# Mutations at the interface between a minibinder and a bacterial ferredoxin-type protein

The target was a bacterial 4Fe-4S ferredoxin-type domain-containing protein.

Target sequence: MKRDEMEQEMLLKELAKCRSCRFCVDVCPTYQSYGGVESFSSYGRMQIIKHLLNGTLEFDDALTYCLYSCLQCRRCEVVCKSKGQNLDICELIQRGRRLLSARLARGGKHAKL

Starting binder sequence: NFSPRKSRKRILKMMQEQLKTVTKEYKYLEKQGGKEYKEILEGLKLNIEDIELFIKVLKKLIN

Computed backbone of the complex, before any changes:
């Protein structure tokens, strides 16, 4: 059994706990810094990871920048605990980054970006 | 016209600039001291590690 397929299943299961309340959007520093674009919020990043892993989005440089611009500051987790589903959002983003990076590395010079 | 090497070089430059920014923020907050910055500093350190790993991947993919 492939280790990354197991990680994808576990990560998608955790991401599915998000009920899309979006309380984490307004508190995200990069959401405001990039002009109120949802993709630069923790909610947007979780959706990006979900759709990249399930194949409905194709990995490209714009989505890559959205994912790696996250500061890992945990402001989103505070509001998710008090008003949301208490997700470890920064951990989920880190796990998504690592899984996608490992897949890109395995594709070698034929990998798409 | 698709050019994966040019796209990867553009992303590499963006990630190197992001690494510089996060590293400056880390050093600034580390110098401020105070235990209230401990969790933020841990997050910035993890962020630095993620960016460094991705930069290594990009450098290997550039032809």
């Amino acid at each position: 059994m492939k280790r990354d397929e197991m990680e994808q299943e576990m990560l998608l299961k955790e991401l599915a706990k998000c009920r899309s309340c979006r309380f984490c959007v307004d508190v995200c520093p990069t959401y405001q810094s990039y002009g109120g674009v949802e993709s630069f919020s923790s909610y947007g990043r979780m959706q990006i990871i979900k759709h990249l892993l399930n194949g409905t989005l194709e990995f490209d440089d714009a989505l890559t920048y959205c994912l790696y611009s996250c500061l890992q500051c945990r402001r989103c987790e505070v509001v998710c605990k008090s008003k949301g589903q208490n997700l470890d959002i920064c951990e989920l983003i880190q796990r998504g980054r690592r899984l996608l990076s490992a897949r890109l590395a395995r594709g070698g010079k034929h990998a798409k970006l | 016209n698709f050019s994966p090497r040019k796209s990867r070089k553009r992303i590499l430059k963006m990630m190197q600039e992001q690494l510089k920014t996060v590293t400056k923020e880390y050093k600034y907050l580390e110098k401020q001291g105070g235990k209230e910055y401990k969790e933020i500093l841990e997050g910035l350190k993890l962020n630095i590690e993620d960016i460094e790993l991705f930069i290594k991947v990009l450098k290997k993919l550039i032809n």

All structures, and all gains, losses and neutral effects, were computed rather than measured.

## The periphery and the middle of helix 2

The first variant changed the binder's R to K at position 8, I to D at 40 and L to G at 46. In helix 1, R8 had hydrogen-bonded to the target's A111 backbone and packed against its L113; in helix 2, I40 had no stable contact and L46 grazed target Q94. With these mutations, predicted binding appeared enhanced, and all were carried forward. K8 bonded to the target's K109 backbone instead, but the contacts did not clearly explain the gain.

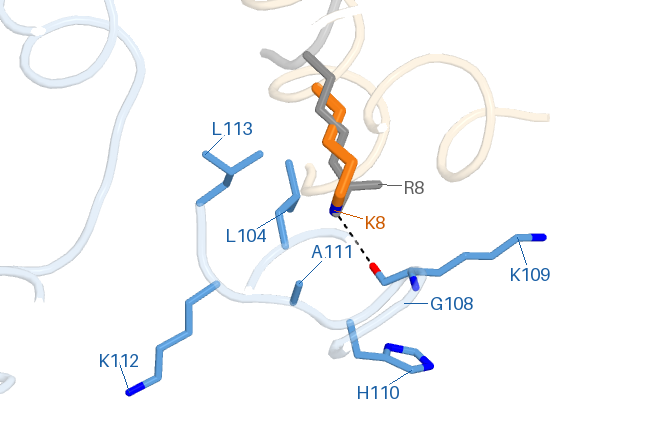
R to K at position 8 near target K109, A111 and L113, with the old side chain gray, the new one orange and target residues blue. These views use one predicted model apiece and draw its polar contacts as dashes; the discussion ignores those that don't recur across predictions.

The next variant changed D to L at position 50 and L to T at 61. D50 had formed salt bridges with target R97 and R98, while L61 lay against target L104 and G108. The pair made the binder bind far worse in the model, with no reliable pose, and was discarded. Losing either the charge pairing or the hydrophobic contact could have been responsible.

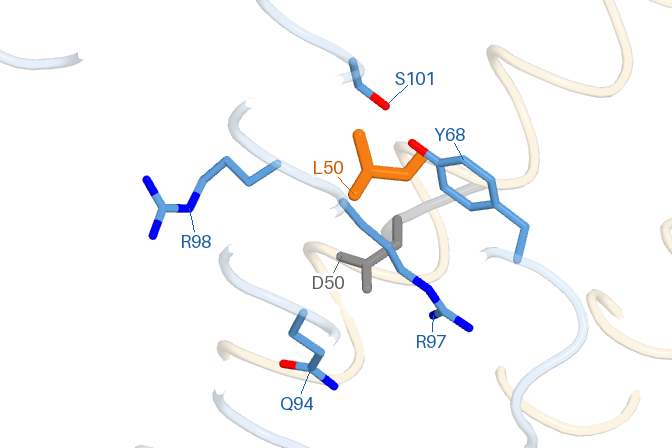
D to L at position 50 near target R97 and R98.

E to Y at position 42 was combined with F to Y at 54. E42 had brushed target R74, and F54 had nestled among target F59, T64, Y68, S101 and L104. This variant was a weaker predicted binder than the best design so far and was dropped. Its pose was uncertain, but a hydroxyl might have been costly to bury in that largely nonpolar site.

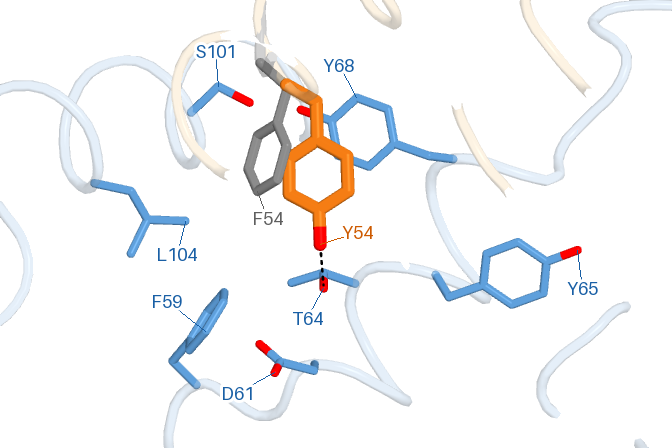
F to Y at position 54 among target F59, T64, Y68 and L104.

Another variant changed I to S at position 11, G to T at 46 and F to S at 54. I11 had packed against target D61 and L113, G46 lay just within reach of target Q94, and F54 occupied the site beside target Y68. Predicted binding appeared greatly diminished, no convincing pose emerged, and the mutations were rejected. The small serines plausibly left hydrophobic surface uncovered.

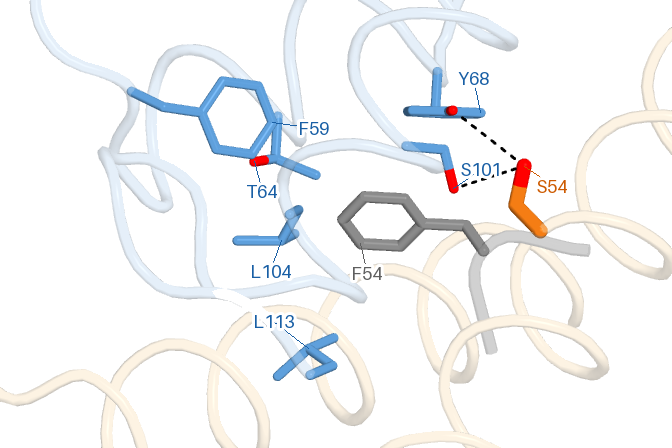
F to S at position 54 near target Y68, S101 and L104.

M to E at position 15 came with G to M at 43. M15 had rested on target Y68, and G43 had skimmed target L71 and Q72. These mutations made modelled binding much worse and were abandoned. No pose was dependable, though a carboxylate would be a poor substitute for methionine against an aromatic ring.

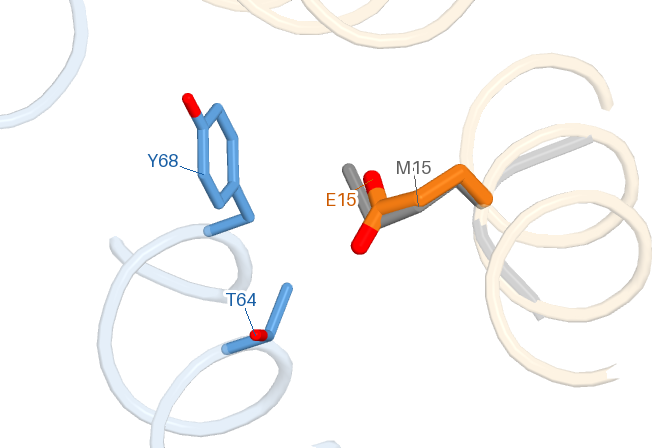
M to E at position 15 near target T64 and Y68, with the variant laid onto the earlier design's pose.

## The target's arginines and the neighbouring helix contacts

E to R at position 42 was tested alone, replacing a residue that only brushed target R74. The variant was a stronger predicted binder than the best design so far and took its place. R42 hydrogen-bonded to the target's Q72 backbone and packed against R74, while binder E39 gained a salt bridge to that same arginine. These contacts apparently outweighed the proximity of like charges.

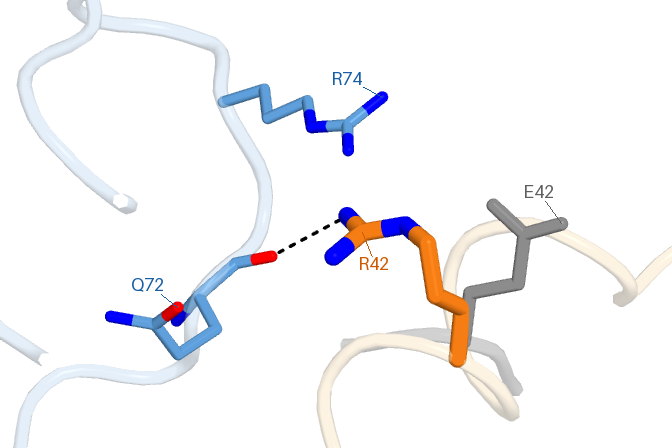
E to R at position 42 beside target Q72 and R74.

The following variant changed D to G at position 50, V to I at 57 and L to T at 58. D50 had paired with target R97 and R98, V57 had touched target L104 and A105, and L58 had touched target L104 and L113. Predicted binding fell sharply, without a trustworthy pose, and the set was discarded. Glycine removed the acid and may have destabilized the helix, while threonine offered less hydrophobic surface.

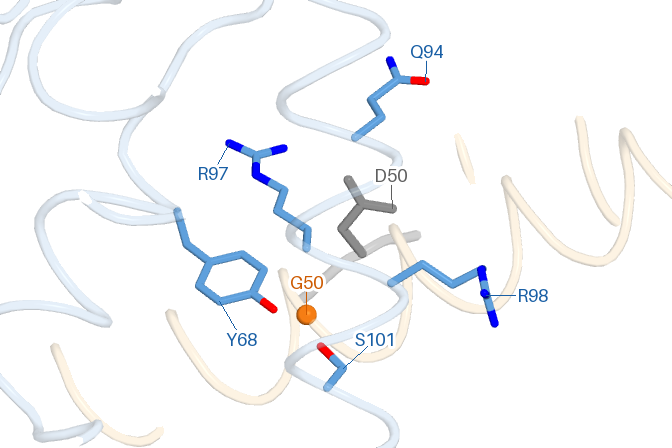
D to G at position 50 near target Q94, R97 and R98.

I to Y at position 11 and D to E at 50 altered the residues facing target D61 and L113, and target R97 and R98, respectively. Together they made the binder bind far worse in the model, left its placement unresolved and were not kept. Since the charge was preserved, glutamate's extra length or tyrosine's bulk may have spoiled the fit.

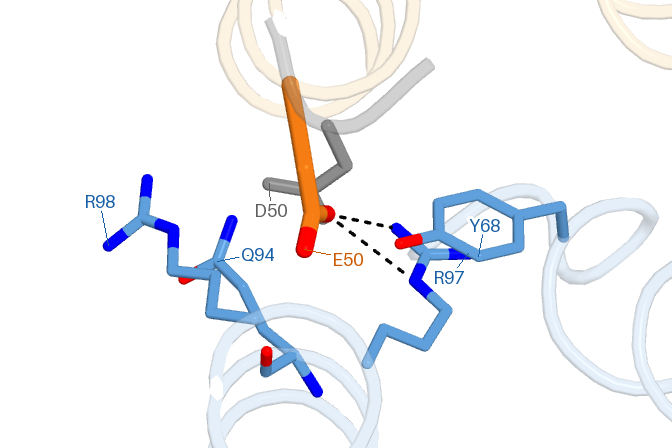
D to E at position 50 near target R97 and R98.

Next came N to Q at position 1, L to F at 53 and L to M at 61. N1 had no lasting contact, L53 lay on target S101, and L61 met target L104 and G108. This was a much weaker predicted binder than the best design so far and was set aside. No credible pose was available to explain why such conservative mutations cost so much.

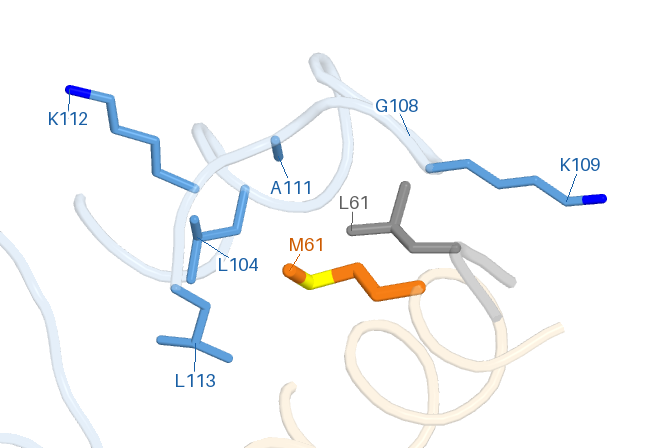
L to M at position 61 near target L104 and G108.

## Helix 1 and the surface around target Y65 and Y68

One variant changed R to Y at position 5, M to S at 14 and Q to F at 18. R5 had no stable partner, M14 packed against target T64 and Y65, and Q18 lay on target Y68 and hydrogen-bonded to its backbone. Predicted binding appeared greatly diminished, and the variant was rejected. F18 packed against target Y65, Y68 and S69 but could not supply the hydrogen bond, and S14 lost contact. The added aromatic packing seemingly did not compensate.

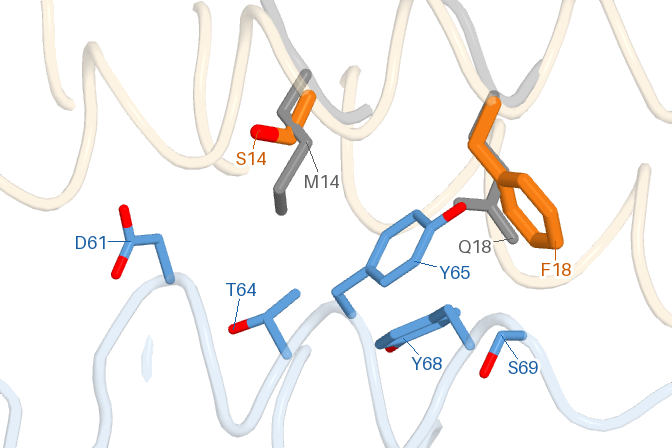
Q to F at position 18 and M to S at 14 near target T64, Y65, Y68 and S69.

S to R at position 7 was paired with L to R at 53. S7 had made no persistent contact, and L53 rested on target S101. The mutations improved modelled binding and were both retained. R7 packed against target L113 and hydrogen-bonded to its backbone, while R53 stayed on target S101. The longer reach of R7 may have helped, although binder D50 lost its salt bridge to target R98.

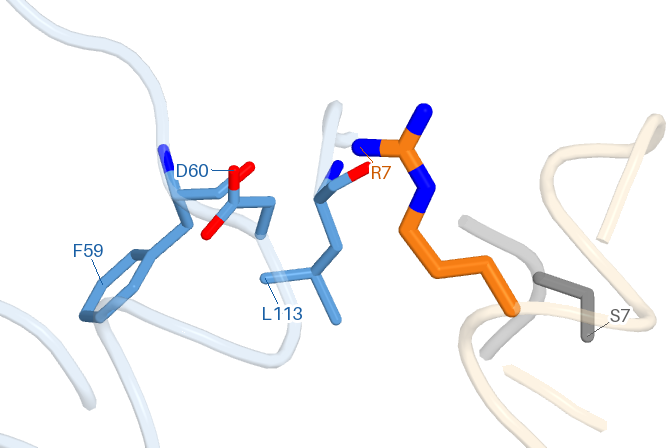
S to R at position 7 near target F59, D60 and L113.

The next variant changed I to N at position 11, E to K at 39 and F to M at 54. I11 had met target D61 and L113, E39 had paired with target R74, and F54 had contacted target T64, Y68, S101 and L104. It was a weaker predicted binder than the best design so far and was dropped. N11 hydrogen-bonded to target T64 and M54 stayed in its site, but K39 lost contact. Binder Q18 and R42 also lost their hydrogen bonds to the target backbone, so the cost may have been distributed.

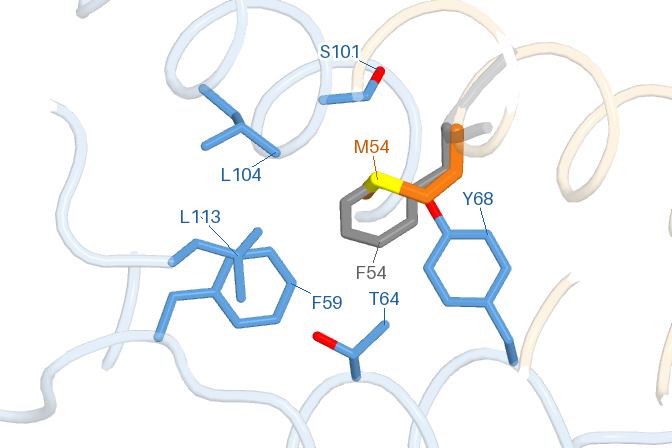
F to M at position 54 among target F59, Y68, S101 and L104.

M to T at position 14 accompanied L to F at 58 and N to Y at 63. M14 had covered target T64 and Y65, L58 had grazed target L104 and L113, and N63 had no regular partner. Predicted binding dropped steeply, no reliable pose was found, and none was kept. Threonine may have been too short, or phenylalanine too bulky.

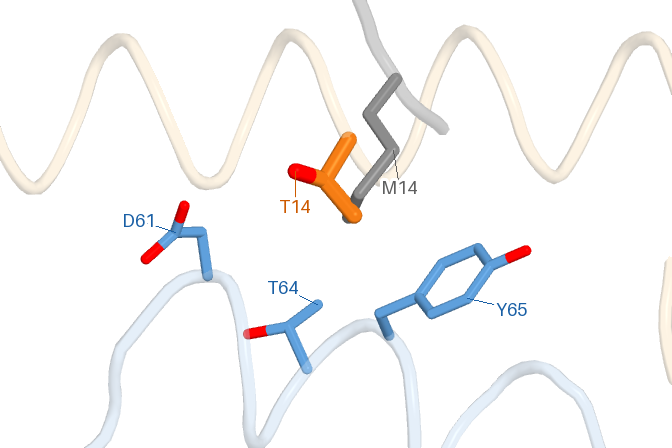
M to T at position 14 near target D61, T64 and Y65.

## The target's L71–R74 loop and the hydrophobic face

T to I at position 21, G to I at 43 and F to M at 54 were then combined. T21 had no stable contact, G43 skimmed target L71 and Q72, and F54 sat between target Y68 and L104. The mutations made the binder bind better in the model, and all were carried forward. I43 packed against target Q72, R74, C90 and E91, and its backbone hydrogen-bonded to target Q94. I21 just reached target L71, M54 held its site, and binder D40 replaced E39 as the partner of target R74. Closer engagement of this loop was a plausible cause, though no mutation was isolated.

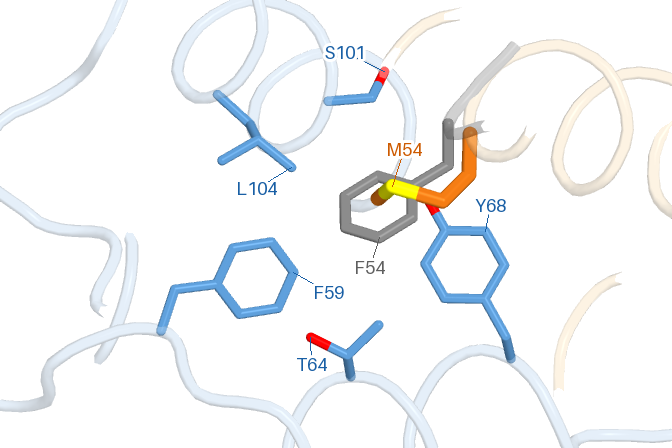
F to M at position 54 beside target Y68, S101 and L104.

Another variant changed I to N at position 11, Q to N at 18 and E to K at 39. I11 had touched target D61 and L113, Q18 had packed on target Y68 and S69 and bonded to the latter's backbone, and E39 now only brushed target R74. Predicted binding was comparable to the best design so far, which was retained. N11 and N18 hydrogen-bonded to the backbones of target D61 and Y68, respectively, and K39 paired with target E77 and D88. These gains may have offset binder N47's lost bond to the target's C70 backbone.

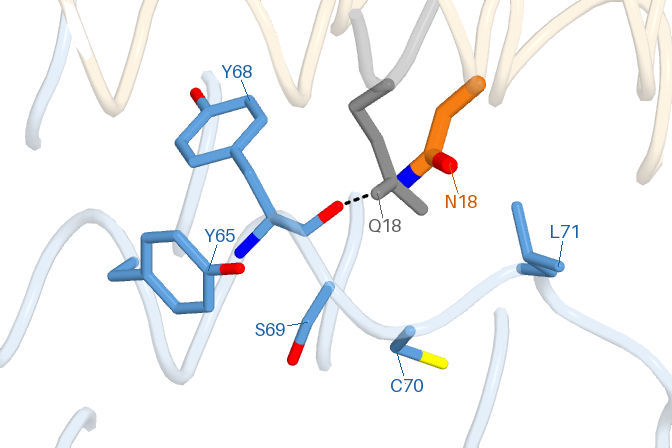
Q to N at position 18 near target Y68, S69 and L71.

I to F at position 11 came with R to E at 42 and I to M at 51. I11 had packed against target D61 and L113, R42 now formed a salt bridge with target E91, and I51 grazed target Y68. Predicted binding appeared greatly diminished, the pose was unresolved, and the variant was discarded. E42 could have repelled target E91, and an aromatic ring may again have crowded position 11.

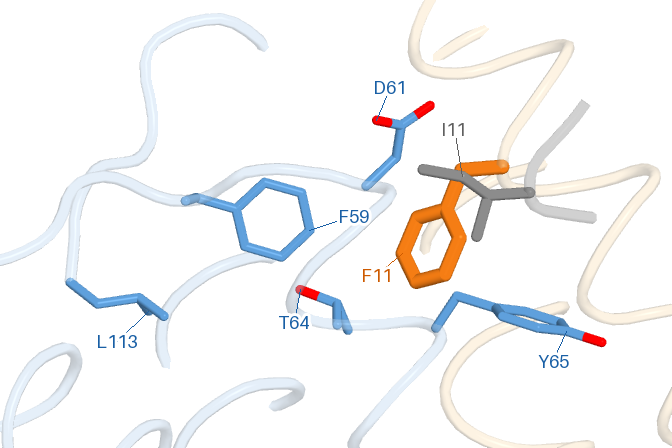
I to F at position 11 near target D61, Y65 and L113.

The following variant changed M to F at position 14, D to E at 40 and I to S at 43. M14 had rested on target Y65, D40 had paired with target R74, and I43 had spanned target Q72, R74, C90 and E91. These mutations made little difference to modelled binding and were not adopted. E40 kept the salt bridge, S43 kept the backbone bond to target Q94, and F14 spread across target Y65, Y68 and S69. Either isoleucine's broad packing was dispensable or phenylalanine compensated for it.

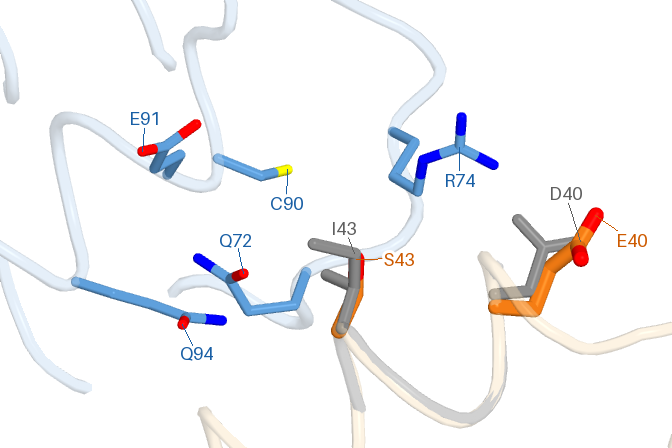
I to S at position 43 and D to E at 40 near target Q72, R74, E91 and Q94.

V to I at position 57 was tested alone, where valine had touched target L104 and A105. The variant was predicted to bind comparably to the best design so far, and valine stayed. I57 additionally reached target S101. This tolerance suggested that the earlier loss involving I57 arose from the accompanying mutations at 50 or 58.

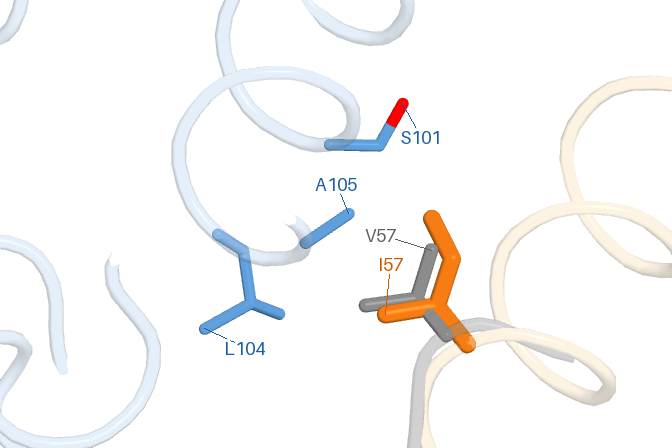
V to I at position 57 beside target S101, L104 and A105.

M to I at position 54 was paired with L to V at 61. M54 had contacted target Y68, S101 and L104, and L61 also lay on target L104. Predicted binding fell sharply, with no dependable pose, and the pair was rejected. Shorter, β-branched side chains may have fitted this surface poorly.

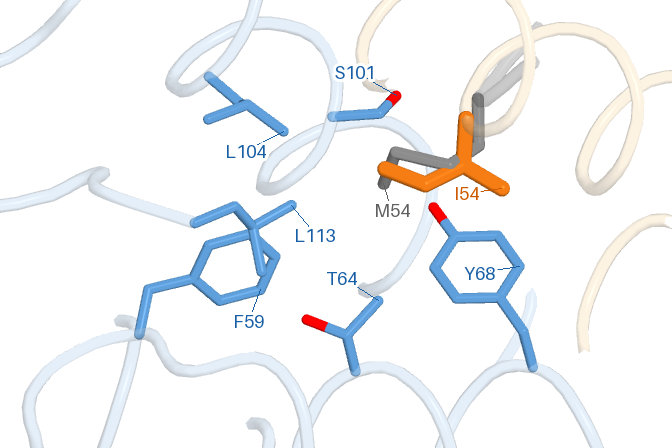
M to I at position 54 near target Y68, S101 and L104.

## The complete interface

The best design overall carried R7, K8, I21, D40, R42, I43, G46, R53 and M54. It was predicted to bind far better than the starting design, with a confidently modelled interface.

Final binder sequence: NFSPRKRKKRILKMMQEQLKIVTKEYKYLEKQGGKEYKEDLRILKGNIEDIERMIKVLKKLIN

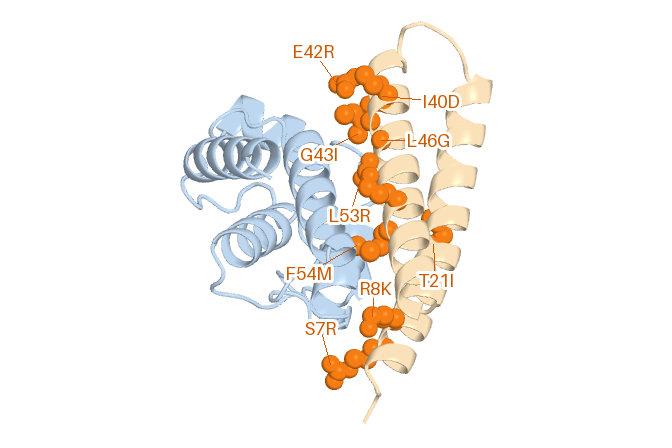
The final complex, with the target pale blue, the binder pale orange and side chains that differ from the start as orange spheres.

The predictions favored hydrophobic coverage of target Y65, Y68 and L104: M or F at binder positions 14 and 54, M at 15, V or I at 57, and L at 61. Position 11, beside target D61, accepted I or, in one setting, N.

Around this face, they favored D50 against target R97, an acid at 40 for target R74, and R42 within reach of target Q72 or E91. The modelled interface also used binder R10 against target D61, basic residues at 7 and 8 near the target's C terminus, and amides at 18 and 47 to hydrogen-bond to the backbone of the target's Y68–C70 stretch.

The predictions argued against replacing D50 or L61, placing aromatics at 11, shortening 14, charging 15, or putting Y, S or I at 54. Each of these mutations was tested only alongside others, so their individual costs remained inferences.